# A nanobody against an iron-sulfur cluster assembly protein

Along the β-strands of this site, greasy side chains lie among charged residues and polar backbone groups. The chemical problem is to cover the nonpolar surface while finding partners for any polar groups that lose their water. The target is an iron-sulfur cluster assembly accessory protein from Bacteroidota, and the binder is a nanobody with three binding loops, CDR1 to CDR3.

Target: MLLKPVSITTTAIAAIKEIMSSKEIPDDYGLRIGLENMGASCGSTQYVLGFDKKADNDLAYEVDEVPVYIKKSEVLHVTGLKLDHITKGEVSGFSFEKEDN

Starting nanobody: QVQLVESGGGSVQAGGSLRLSCAASGRSVSDLTIAWFRQAPGKERENVAVIRWLRGNPYYAESVKGRFTISRDNAKNTVYLQMNSLKPEDTAVYYCAAVDDYRPGVGRPEDYDYWGQGTQVTVSS

Backbone model:
């Protein structure tokens, strides 16, 4: 059975659907999860979250009818992450955490 | 269409401070990912700082962490780069760049659709 490299909580997927509707994200877009090297060397890597079209080099799966795209070369780096949406008082946002066993 | 106008550049002695402004028109800065890039003579354009709506925390290049702060003022539709403890190595043309807030890749100049004209920052020792 294929594993979904990144788990997405119920609160996160609901927030993603709301964003897709409110920002009118195109129907052929899915959720992009990946890495971005923001510096000149490999030491400045951040997790990214956004929306774009599936590319030929993507691993693709669905979470609650939302397509999820991860560049194949980055799958090992993001495997085991949990994407959550946290609201504390007036502050809300998405977070990535490595899952513990 | 988005237009970006930088201001606040100039000459300052090492240890000084400057605040760059990037005034946007055409769209709200709250709907954009906005970055500062800089280019020193003979060098490649490099990412300095990025502010994005999907993530709470801005990104900073290692060379500027703790010294530079990127921020947004939605009422003025403007993004700022506060530059403190300036060094001669910070001398460059600074560019403001923008792209749709849902764009996942934001680290490279080719990730951005809209660019300002640039503003010169010169830090003398």
């Amino acid at each position: 059975m294929l594993l979904k490299p990144v788990s997405i909580t119920t609160t996160a997927i609901a927030a993603i659907k709301e964003i897709m509707s409110s920002k009118e994200i195109p129907d052929d877009y899915g959720l992009r999860i990946g890495l971005e090297n923001m510096g000149a060397s490999c030491g400045s890597t951040q997790y990214v979250l956004g929306f774009d079209k599936k590319a030929d080099n993507d691993l693709a799966y669905e979470v609650d009818e939302v397509p999820v795209y991860i560049k194949k070369s980055e799958v090992l780096h993001v495997t085991g992450l949990k994407l959550d949406h946290i609201t504390k008082g007036e502050v809300s946002g998405f977070s990535f955490e490595k899952e513990d066993n | 269409q988005v237009q970006l106008v930088e201001s606040g550049g100039g000459s300052v002695q090492a240890g000084g401070s400057l605040r760059l402004s990037c005034a946007a028109s055409g769209r709200s800065v709250s709907d954009l990912t906005i970055a500062w890039f800089r280019q020193a003579p003979g060098k490649e354009r490099e990412n300095v700082a990025v502010i994005r709506w999907l993530r709470g925390n801005p990104y900073y290049a290692e060379s500027v962490k703790g010294r530079f702060t990127i921020s947004r003022d939605n009422a003025k539709n403007t993004v700022y780069l506060q530059m403190n403890s300036l060094k001669p190595e910070d001398t460059a043309v600074y560019y403001c760049a923008a792209v749709d807030d849902y764009r996942p890749g934001v680290g490279r100049p080719e990730d951005y659709d809209y660019w300002g004209q640039g503003t010169q920052v010169t830090v003398s020792s």

Residues are numbered sequentially along each chain, not by an antibody scheme. A prediction model supplies every structure and outcome here, with nothing measured in a lab. Each mutant is made from, and compared with, the best nanobody so far, called the working design.

## CDR3 and the target's Arg32 to Asp52 stretch

If you make Leu54Phe/Pro104Ile/Val106Tyr in this binder, predicted binding goes down. In the starting design, Leu54 in CDR2 only grazes the target. In CDR3, Pro104 rests on target Arg32, Gly50 and Asp52, while Val106 touches target Met38 and hydrogen-bonds through its backbone to Glu36. The mutant has no reliable modelled position, so no single substitution can be blamed.

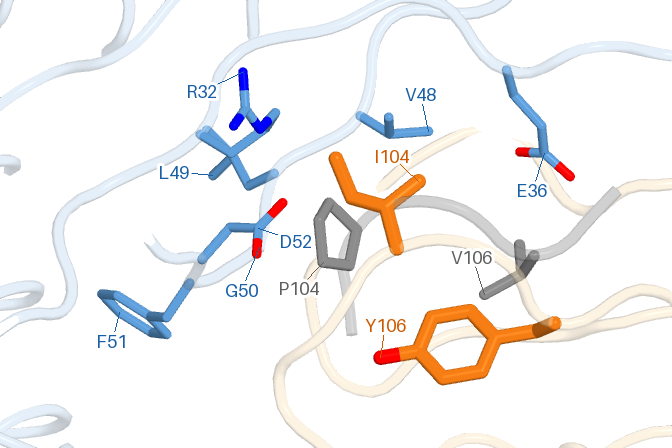
Pro104Ile and Val106Tyr near target Arg32, Glu36 and Val48 to Asp52, with old side chains gray, new ones orange and target residues blue. In every panel, a dashed line is a polar contact in that particular model; some don't hold up in repeat predictions, and the text doesn't count them.

Swap in Tyr102Pro and the nanobody ends up a weaker predicted binder. Tyr102 lies against target Ile25, Tyr29 and Phe51, and makes a backbone hydrogen bond with Phe51. With proline, the model cannot place the binder confidently. At this stage the interface may depend on the aromatic ring's broad hydrophobic contact.

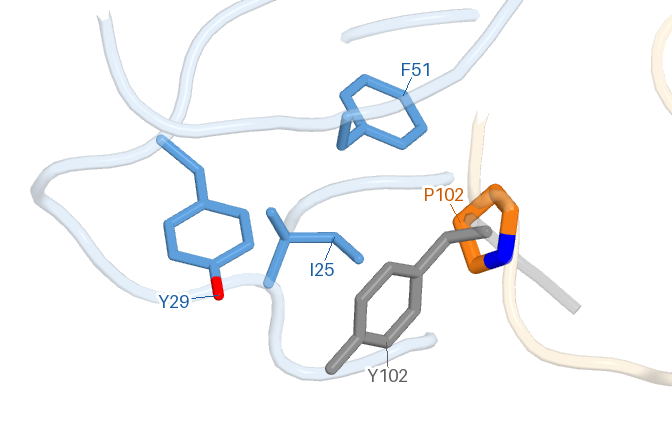
Tyr102Pro with target Ile25, Tyr29 and Phe51.

As for Gly107Ser, the binder is expected to bind about as well as before. Serine keeps glycine's backbone hydrogen bond to target Glu36, adds bonds to Glu36 and the Asn37 backbone, and packs against Glu36 and Met38. New hydrogen bonds often just replace bonds to water, which may explain the lack of gain. Gly107 stays.

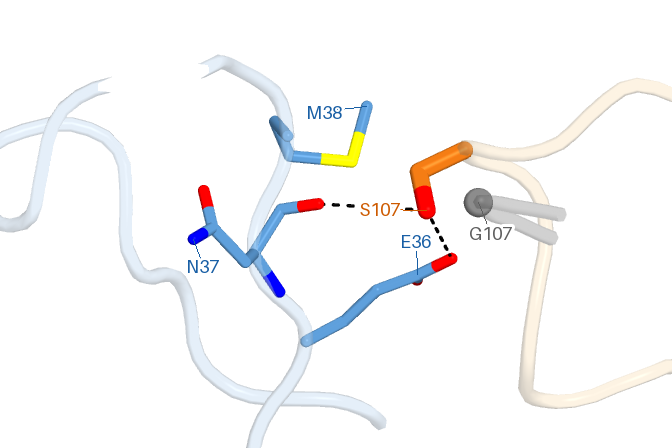
Gly107Ser with target Glu36, Asn37 and Met38.

## CDR2, CDR3 and the target's strands

Arg55Leu/Gly56Ile/Tyr102Pro greatly improves predicted binding and becomes the working design. In CDR2, Arg55 had hydrogen-bonded to the backbone of target Tyr47, whereas Leu55 settles against Leu49, Phe94 and Phe96. Gly56 had no lasting contact, but Ile56 covers target Ile86 to Lys88 and Val91 to Gly93. Binder residues 54 and 56 both now form backbone hydrogen bonds with target Phe94, much as neighbouring β-strands do. Binder Arg52 takes over the bond to Tyr47, and Tyr59 gives up one to the target's Met38 backbone.

Pro102, unfavourable on its own, keeps the contacts with target Ile25 and Phe51, including the backbone bond, which proline can make only through its carbonyl. The new hydrophobic burial by CDR2 is a plausible source of the gain, though the individual contributions are not isolated.

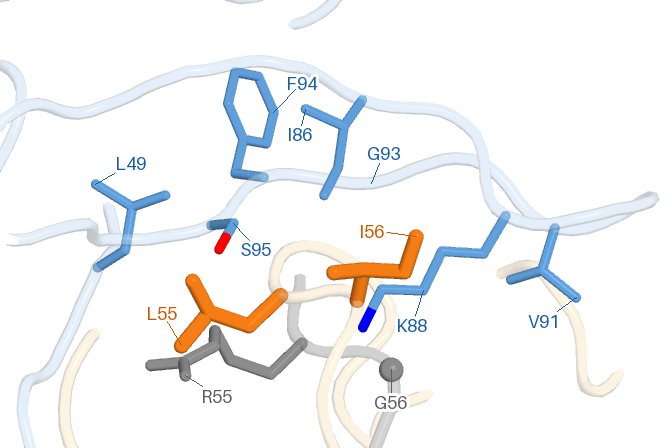
Gly56Ile and Arg55Leu with target Leu49, Ile86, Lys88, Val91 and Gly93 to Ser95.

With Pro104Trp on the binder, computed affinity falls far below that of the working design. Pro104 now spans target Arg32, Val48, Gly50, Phe51 and Asp52. Tryptophan keeps the first two and adds Leu49, but leaves the other three, and binder Pro102 slips off target Ile25. A new salt bridge from binder Arg52 to target Glu36 does not compensate. The large ring probably cannot sit where proline does.

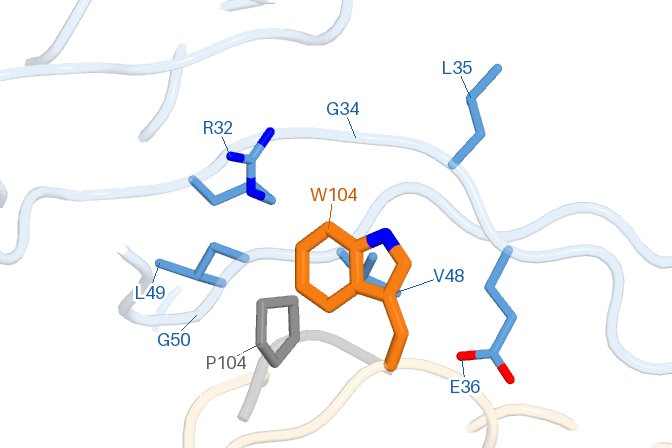
Pro104Trp with target Arg32, Gly34 to Glu36 and Val48 to Gly50.

If you make Leu54Ala/Arg103Phe/Gly107Pro, predicted binding drops sharply, and no dependable complex emerges. Leu54 had packed against target Leu49 and Phe94, Arg103 had only brushed Leu49 to Phe51, and Gly107 had bonded to Glu36. Alanine offers less hydrophobic surface and proline has no backbone NH to donate, so either could contribute.

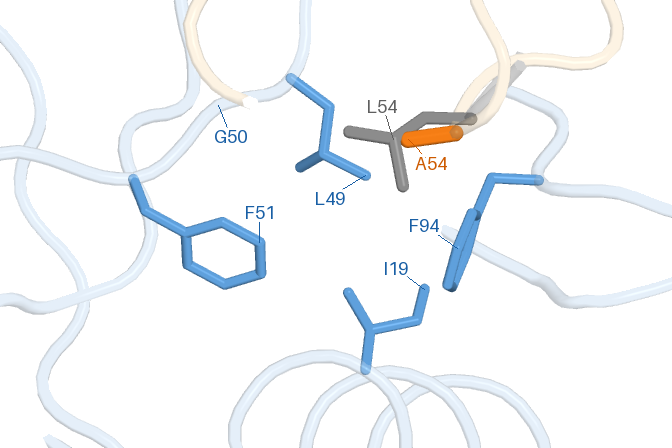
Leu54Ala with target Ile19, Leu49 to Phe51 and Phe94.

Swap in Arg52Thr and predicted binding is much like that of the working design. The CDR2 arginine's hydrogen bond to the backbone of target Tyr47 disappears, and threonine finds no lasting partner. That bond therefore seems dispensable, although Arg52 is kept.

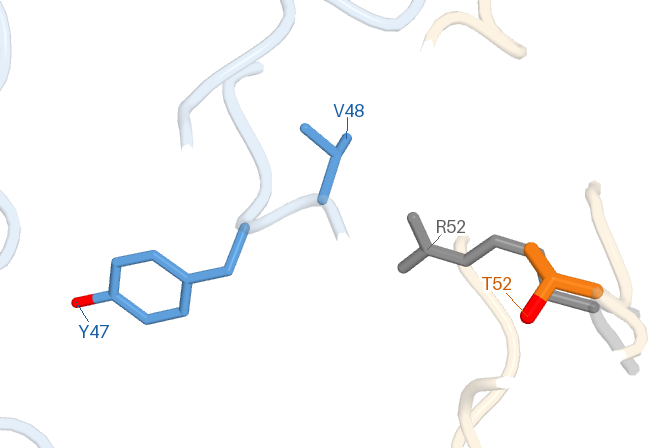
Arg52Thr with target Tyr47 and Val48.

As for Ile56Glu/Val106Arg/Gly107Ile, the binder is predicted to bind far worse and has no trustworthy placement. Glutamate puts a charge where isoleucine covered target Ile86 and Val91, which could be costly to strip of water even with Lys88 nearby. The other substitutions alter the two residues whose backbones hold target Glu36, so the cause remains open.

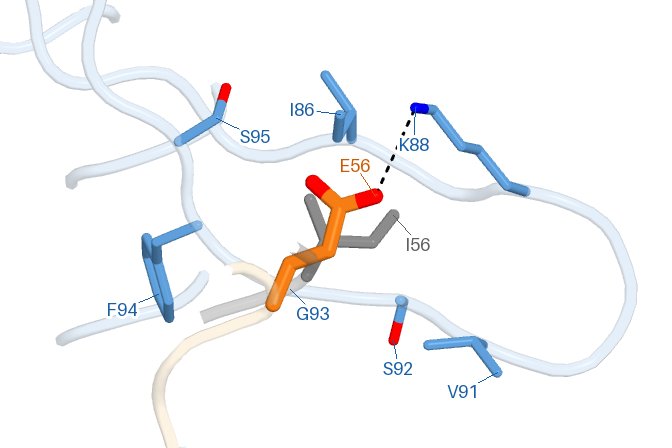
Ile56Glu with target Ile86, Lys88 and Val91 to Ser95.

Leu55Phe greatly weakens predicted binding. Phenylalanine keeps leucine's contacts with target Leu49, Phe94 and Phe96, and even adds Val48. However, binder Leu54 loses target Leu49, and Pro104 loses Asp52. The stiff ring may be nudging its neighbours out of place, which suggests that shape matters here as well as hydrophobicity.

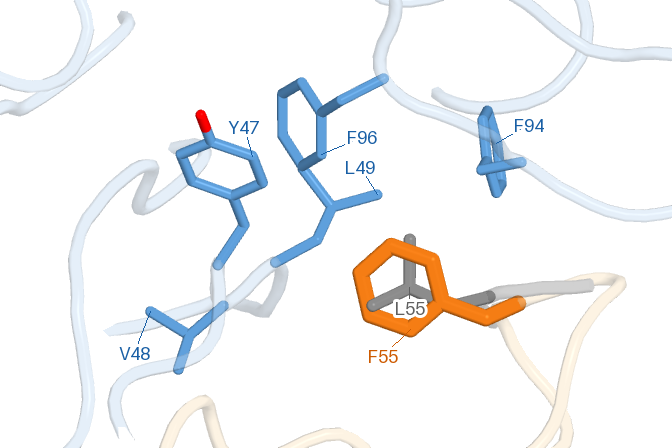
Leu55Phe with target Tyr47 to Leu49, Phe94 and Phe96.

## Around the target's Arg32, Glu36 and Met38

With Pro104Tyr on the binder, computed affinity decreases steeply. Tyrosine retains target Arg32 and Val48 and hydrogen-bonds to the Leu35 backbone. Like tryptophan, though, it abandons Gly50 to Asp52, and binder Pro102 again loses target Ile25. Proline's close fit against the strand appears to be worth more than the new bond.

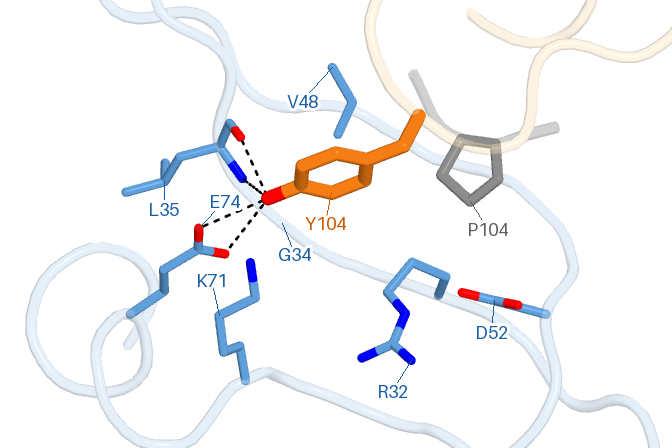
Pro104Tyr with target Arg32, Gly34, Leu35, Val48, Asp52, Lys71 and Glu74.

If you make Gly105Tyr, predicted binding goes up, and this mutant becomes the working design. The CDR3 glycine scarcely reached target Glu36, while tyrosine lies against Arg32, Glu36 and Val48 with no contacts lost elsewhere. Its ring can cover valine and the carbon stems of charged side chains while its hydroxyl stays hydrated. It likely fills vacant space, whereas tyrosine at 104 had to displace a well-seated residue.

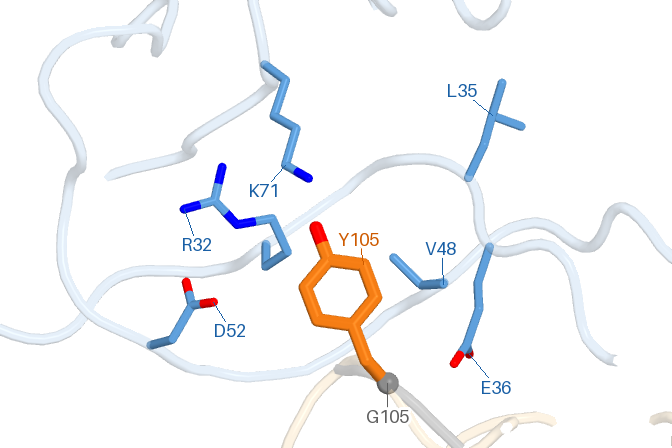
Gly105Tyr with target Arg32, Leu35, Glu36, Val48, Asp52 and Lys71.

Swap in Tyr59Asn/Tyr105Trp/Gly107Ile and the result is a weaker predicted binder. In CDR2, Tyr59 had covered target Met38, Ser44 and Gln46. Asparagine keeps only Gln46 of these, adding hydrogen bonds to Glu36 and the Tyr47 backbone. Trp105 leaves target Glu36 and reaches Gly34, Leu35 and Lys71, while Ile107 touches Glu36 without the backbone bond. Binder Pro102 and Pro104 both stop packing on target Phe51, so the new contacts may come at the price of shifting CDR3.

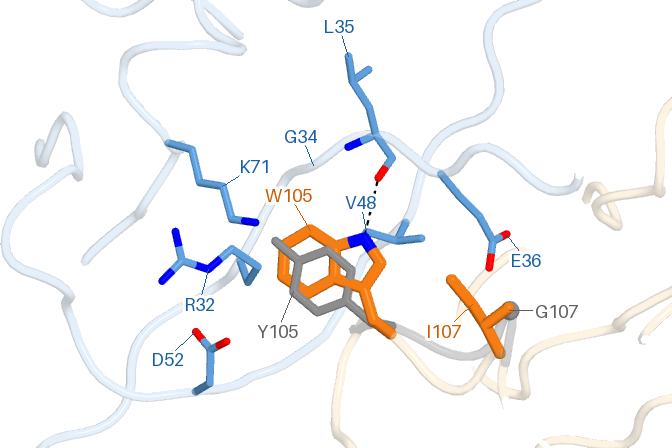
Tyr105Trp and Gly107Ile with target Arg32, Gly34 to Glu36, Val48, Asp52 and Lys71.

As for Tyr59Phe/Arg103Ser/Arg108Lys, predicted binding stays about level, and the working design is unchanged. Phe59 covers the same target residues as tyrosine, suggesting that the hydroxyl is unnecessary. The two CDR3 arginines only skimmed the target, and their replacements touch it even less.

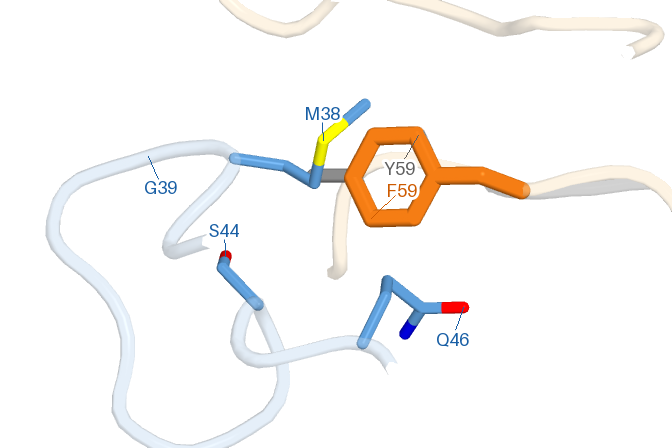
Tyr59Phe with target Met38, Gly39, Ser44 and Gln46.

Val106Arg weakens predicted binding. Arginine keeps the backbone hydrogen bond to target Glu36 but forms no salt bridge with it, so a nearby opposite charge is no guarantee of pairing. Binder Pro104 loses target Phe51 and Asp52, but it also does so in the preceding, neutral mutant. The contacts leave this decline unexplained.

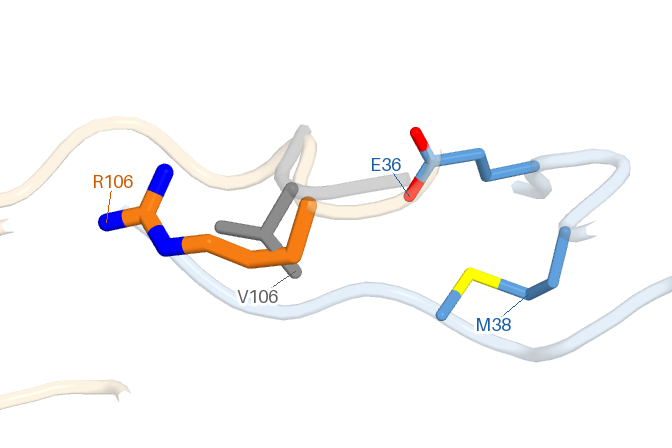
Val106Arg with target Glu36 and Met38.

With Tyr59Leu/Pro102Ile/Pro104His on the binder, computed affinity is much reduced. Leu59 loses target Ser44, while Ile102 keeps proline's contacts and adds Tyr29. His104 holds target Arg32, Val48 and Asp52 but misses Gly50 and Phe51. The earlier single substitutions make position 104 the leading suspect, though it is not isolated here.

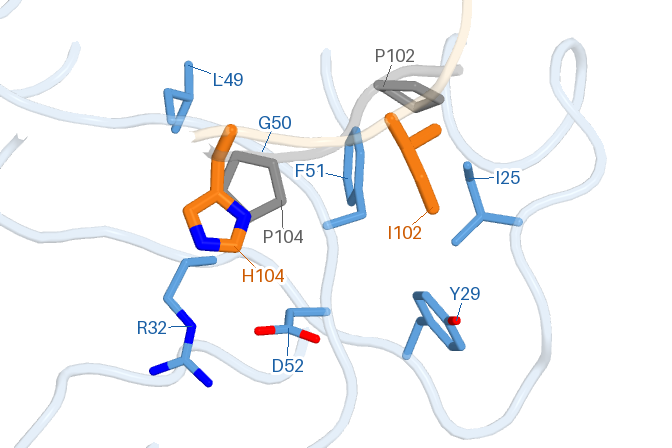
Pro104His and Pro102Ile with target Ile25, Tyr29, Arg32 and Leu49 to Asp52.

## Around the target's Leu49 and Phe94

If you make Leu55Val/Pro104Ala/Gly107Thr, predicted binding falls a long way. Val55 reaches target Leu49 but neither Phe94 nor Phe96, and Ala104 keeps only Arg32 and Gly50. Thr107 touches target Glu36 and Met38, trading the backbone bond to Glu36 for a side-chain one. Smaller residues may underfill positions 55 and 104 just as larger ones seem to crowd them, but the effects cannot be separated.

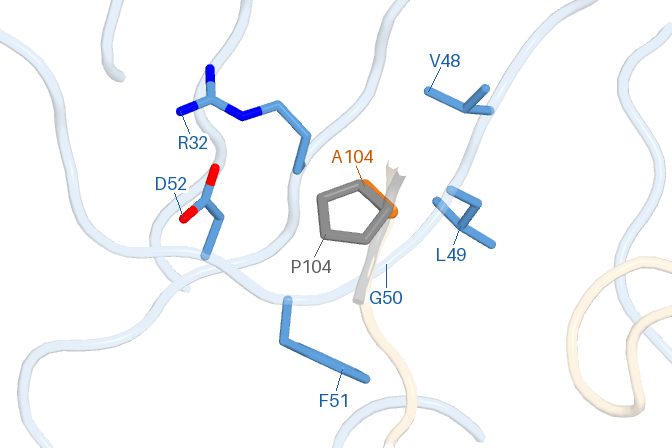
Pro104Ala with target Arg32 and Val48 to Asp52.

Swap in Leu54Lys/Ile56Tyr/Tyr59Phe and the nanobody is predicted to be a far weaker binder. Both backbone bonds to target Phe94 survive, but Lys54 loses Leu49 and Tyr56 no longer packs against Phe94. Phe59 keeps its contacts and was tolerated earlier. That points to the charge at 54, the bulk at 56, or both, and suggests that backbone pairing alone is not enough.

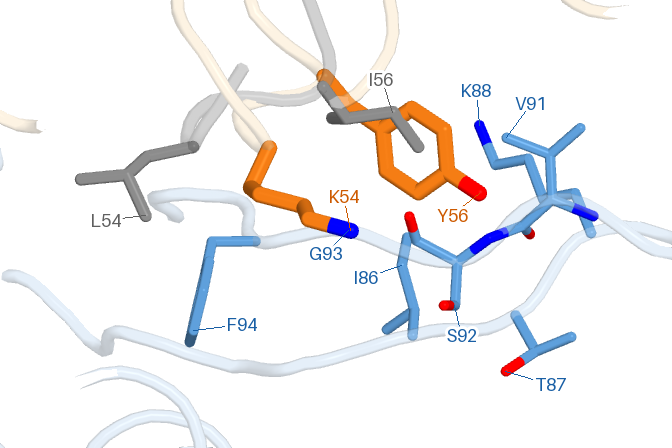
Ile56Tyr and Leu54Lys with target Ile86 to Lys88 and Val91 to Phe94.

As for Asn57Ser, the binder is expected to bind about as well as before. The CDR2 asparagine makes only glancing contact with target Lys88 and Ser95, and serine makes none that lasts. This position probably lies at the rim of the interface, and Asn57 stays.

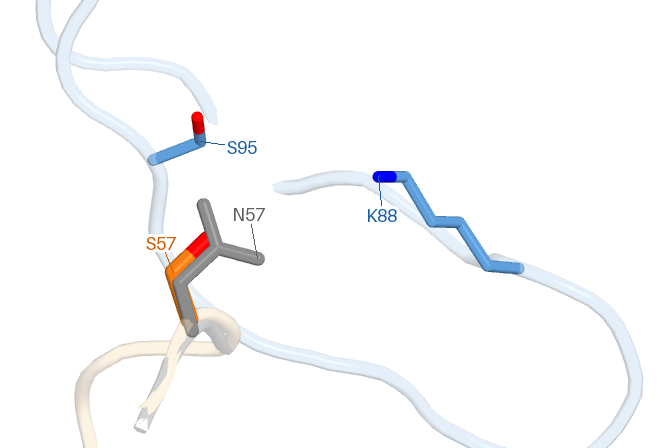
Asn57Ser with target Lys88 and Ser95.

Leu54Phe has essentially no effect on predicted binding and is not carried forward. Phenylalanine preserves the packing on target Leu49 and Phe94 and the backbone bond to Phe94, although binder Leu55 loses target Phe96. In this background, position 54 seems to have room for a ring that position 55 does not.

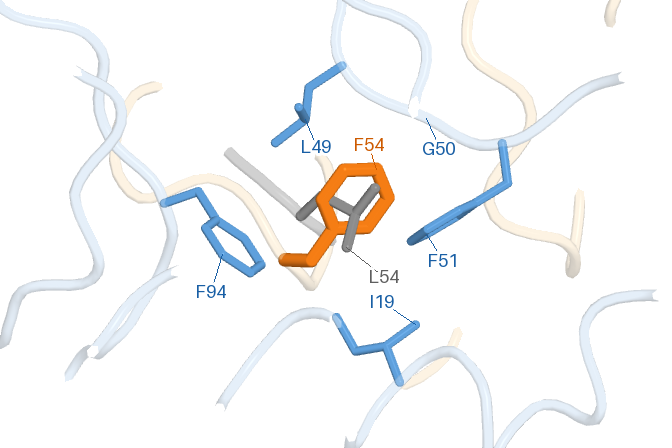
Leu54Phe with target Ile19, Leu49 to Phe51 and Phe94.

## What this target wants from a binder

The best design overall carries Arg55Leu/Gly56Ile/Tyr102Pro/Gly105Tyr. It is predicted to bind far better than the starting nanobody, with a confidently modelled interface.

Final nanobody: QVQLVESGGGSVQAGGSLRLSCAASGRSVSDLTIAWFRQAPGKERENVAVIRWLLINPYYAESVKGRFTISRDNAKNTVYLQMNSLKPEDTAVYYCAAVDDPRPYVGRPEDYDYWGQGTQVTVSS

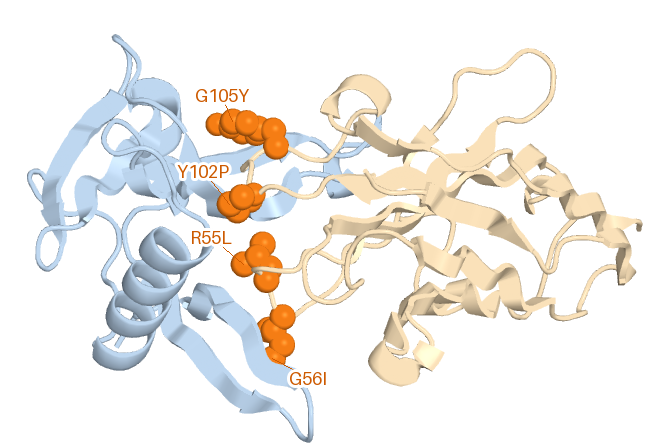
The whole final complex, with the target pale blue, the binder pale orange and side chains that differ from the start as orange spheres.

In CDR2, the predictions favor a hydrophobic run that pairs its backbone with target Phe94 and covers Leu49, Ile86, Val91 and Phe96. That means leucine or phenylalanine at 54, leucine at 55 and isoleucine at 56. Tyrosine or phenylalanine at 59 suits target Met38, Ser44 and Gln46.

In CDR3, they favor proline at 104 against the target's Gly50 strand, and tyrosine at 105 over Arg32, Glu36 and Val48. Position 102 pairs its backbone with target Phe51, where proline serves alongside the remodelled CDR2 but not in the starting design. Valine at 106 and glycine or serine at 107 keep the backbone bonds to target Glu36. Binder positions 52, 57, 103 and 108 tolerate at least one alternative.

The predictions argue against large aromatics at 104, phenylalanine at 55 and arginine at 106. Less certainly, since these appear only in combinations, they discourage charges at 54 or 56, smaller residues at 55 or 104, and isoleucine or proline at 107.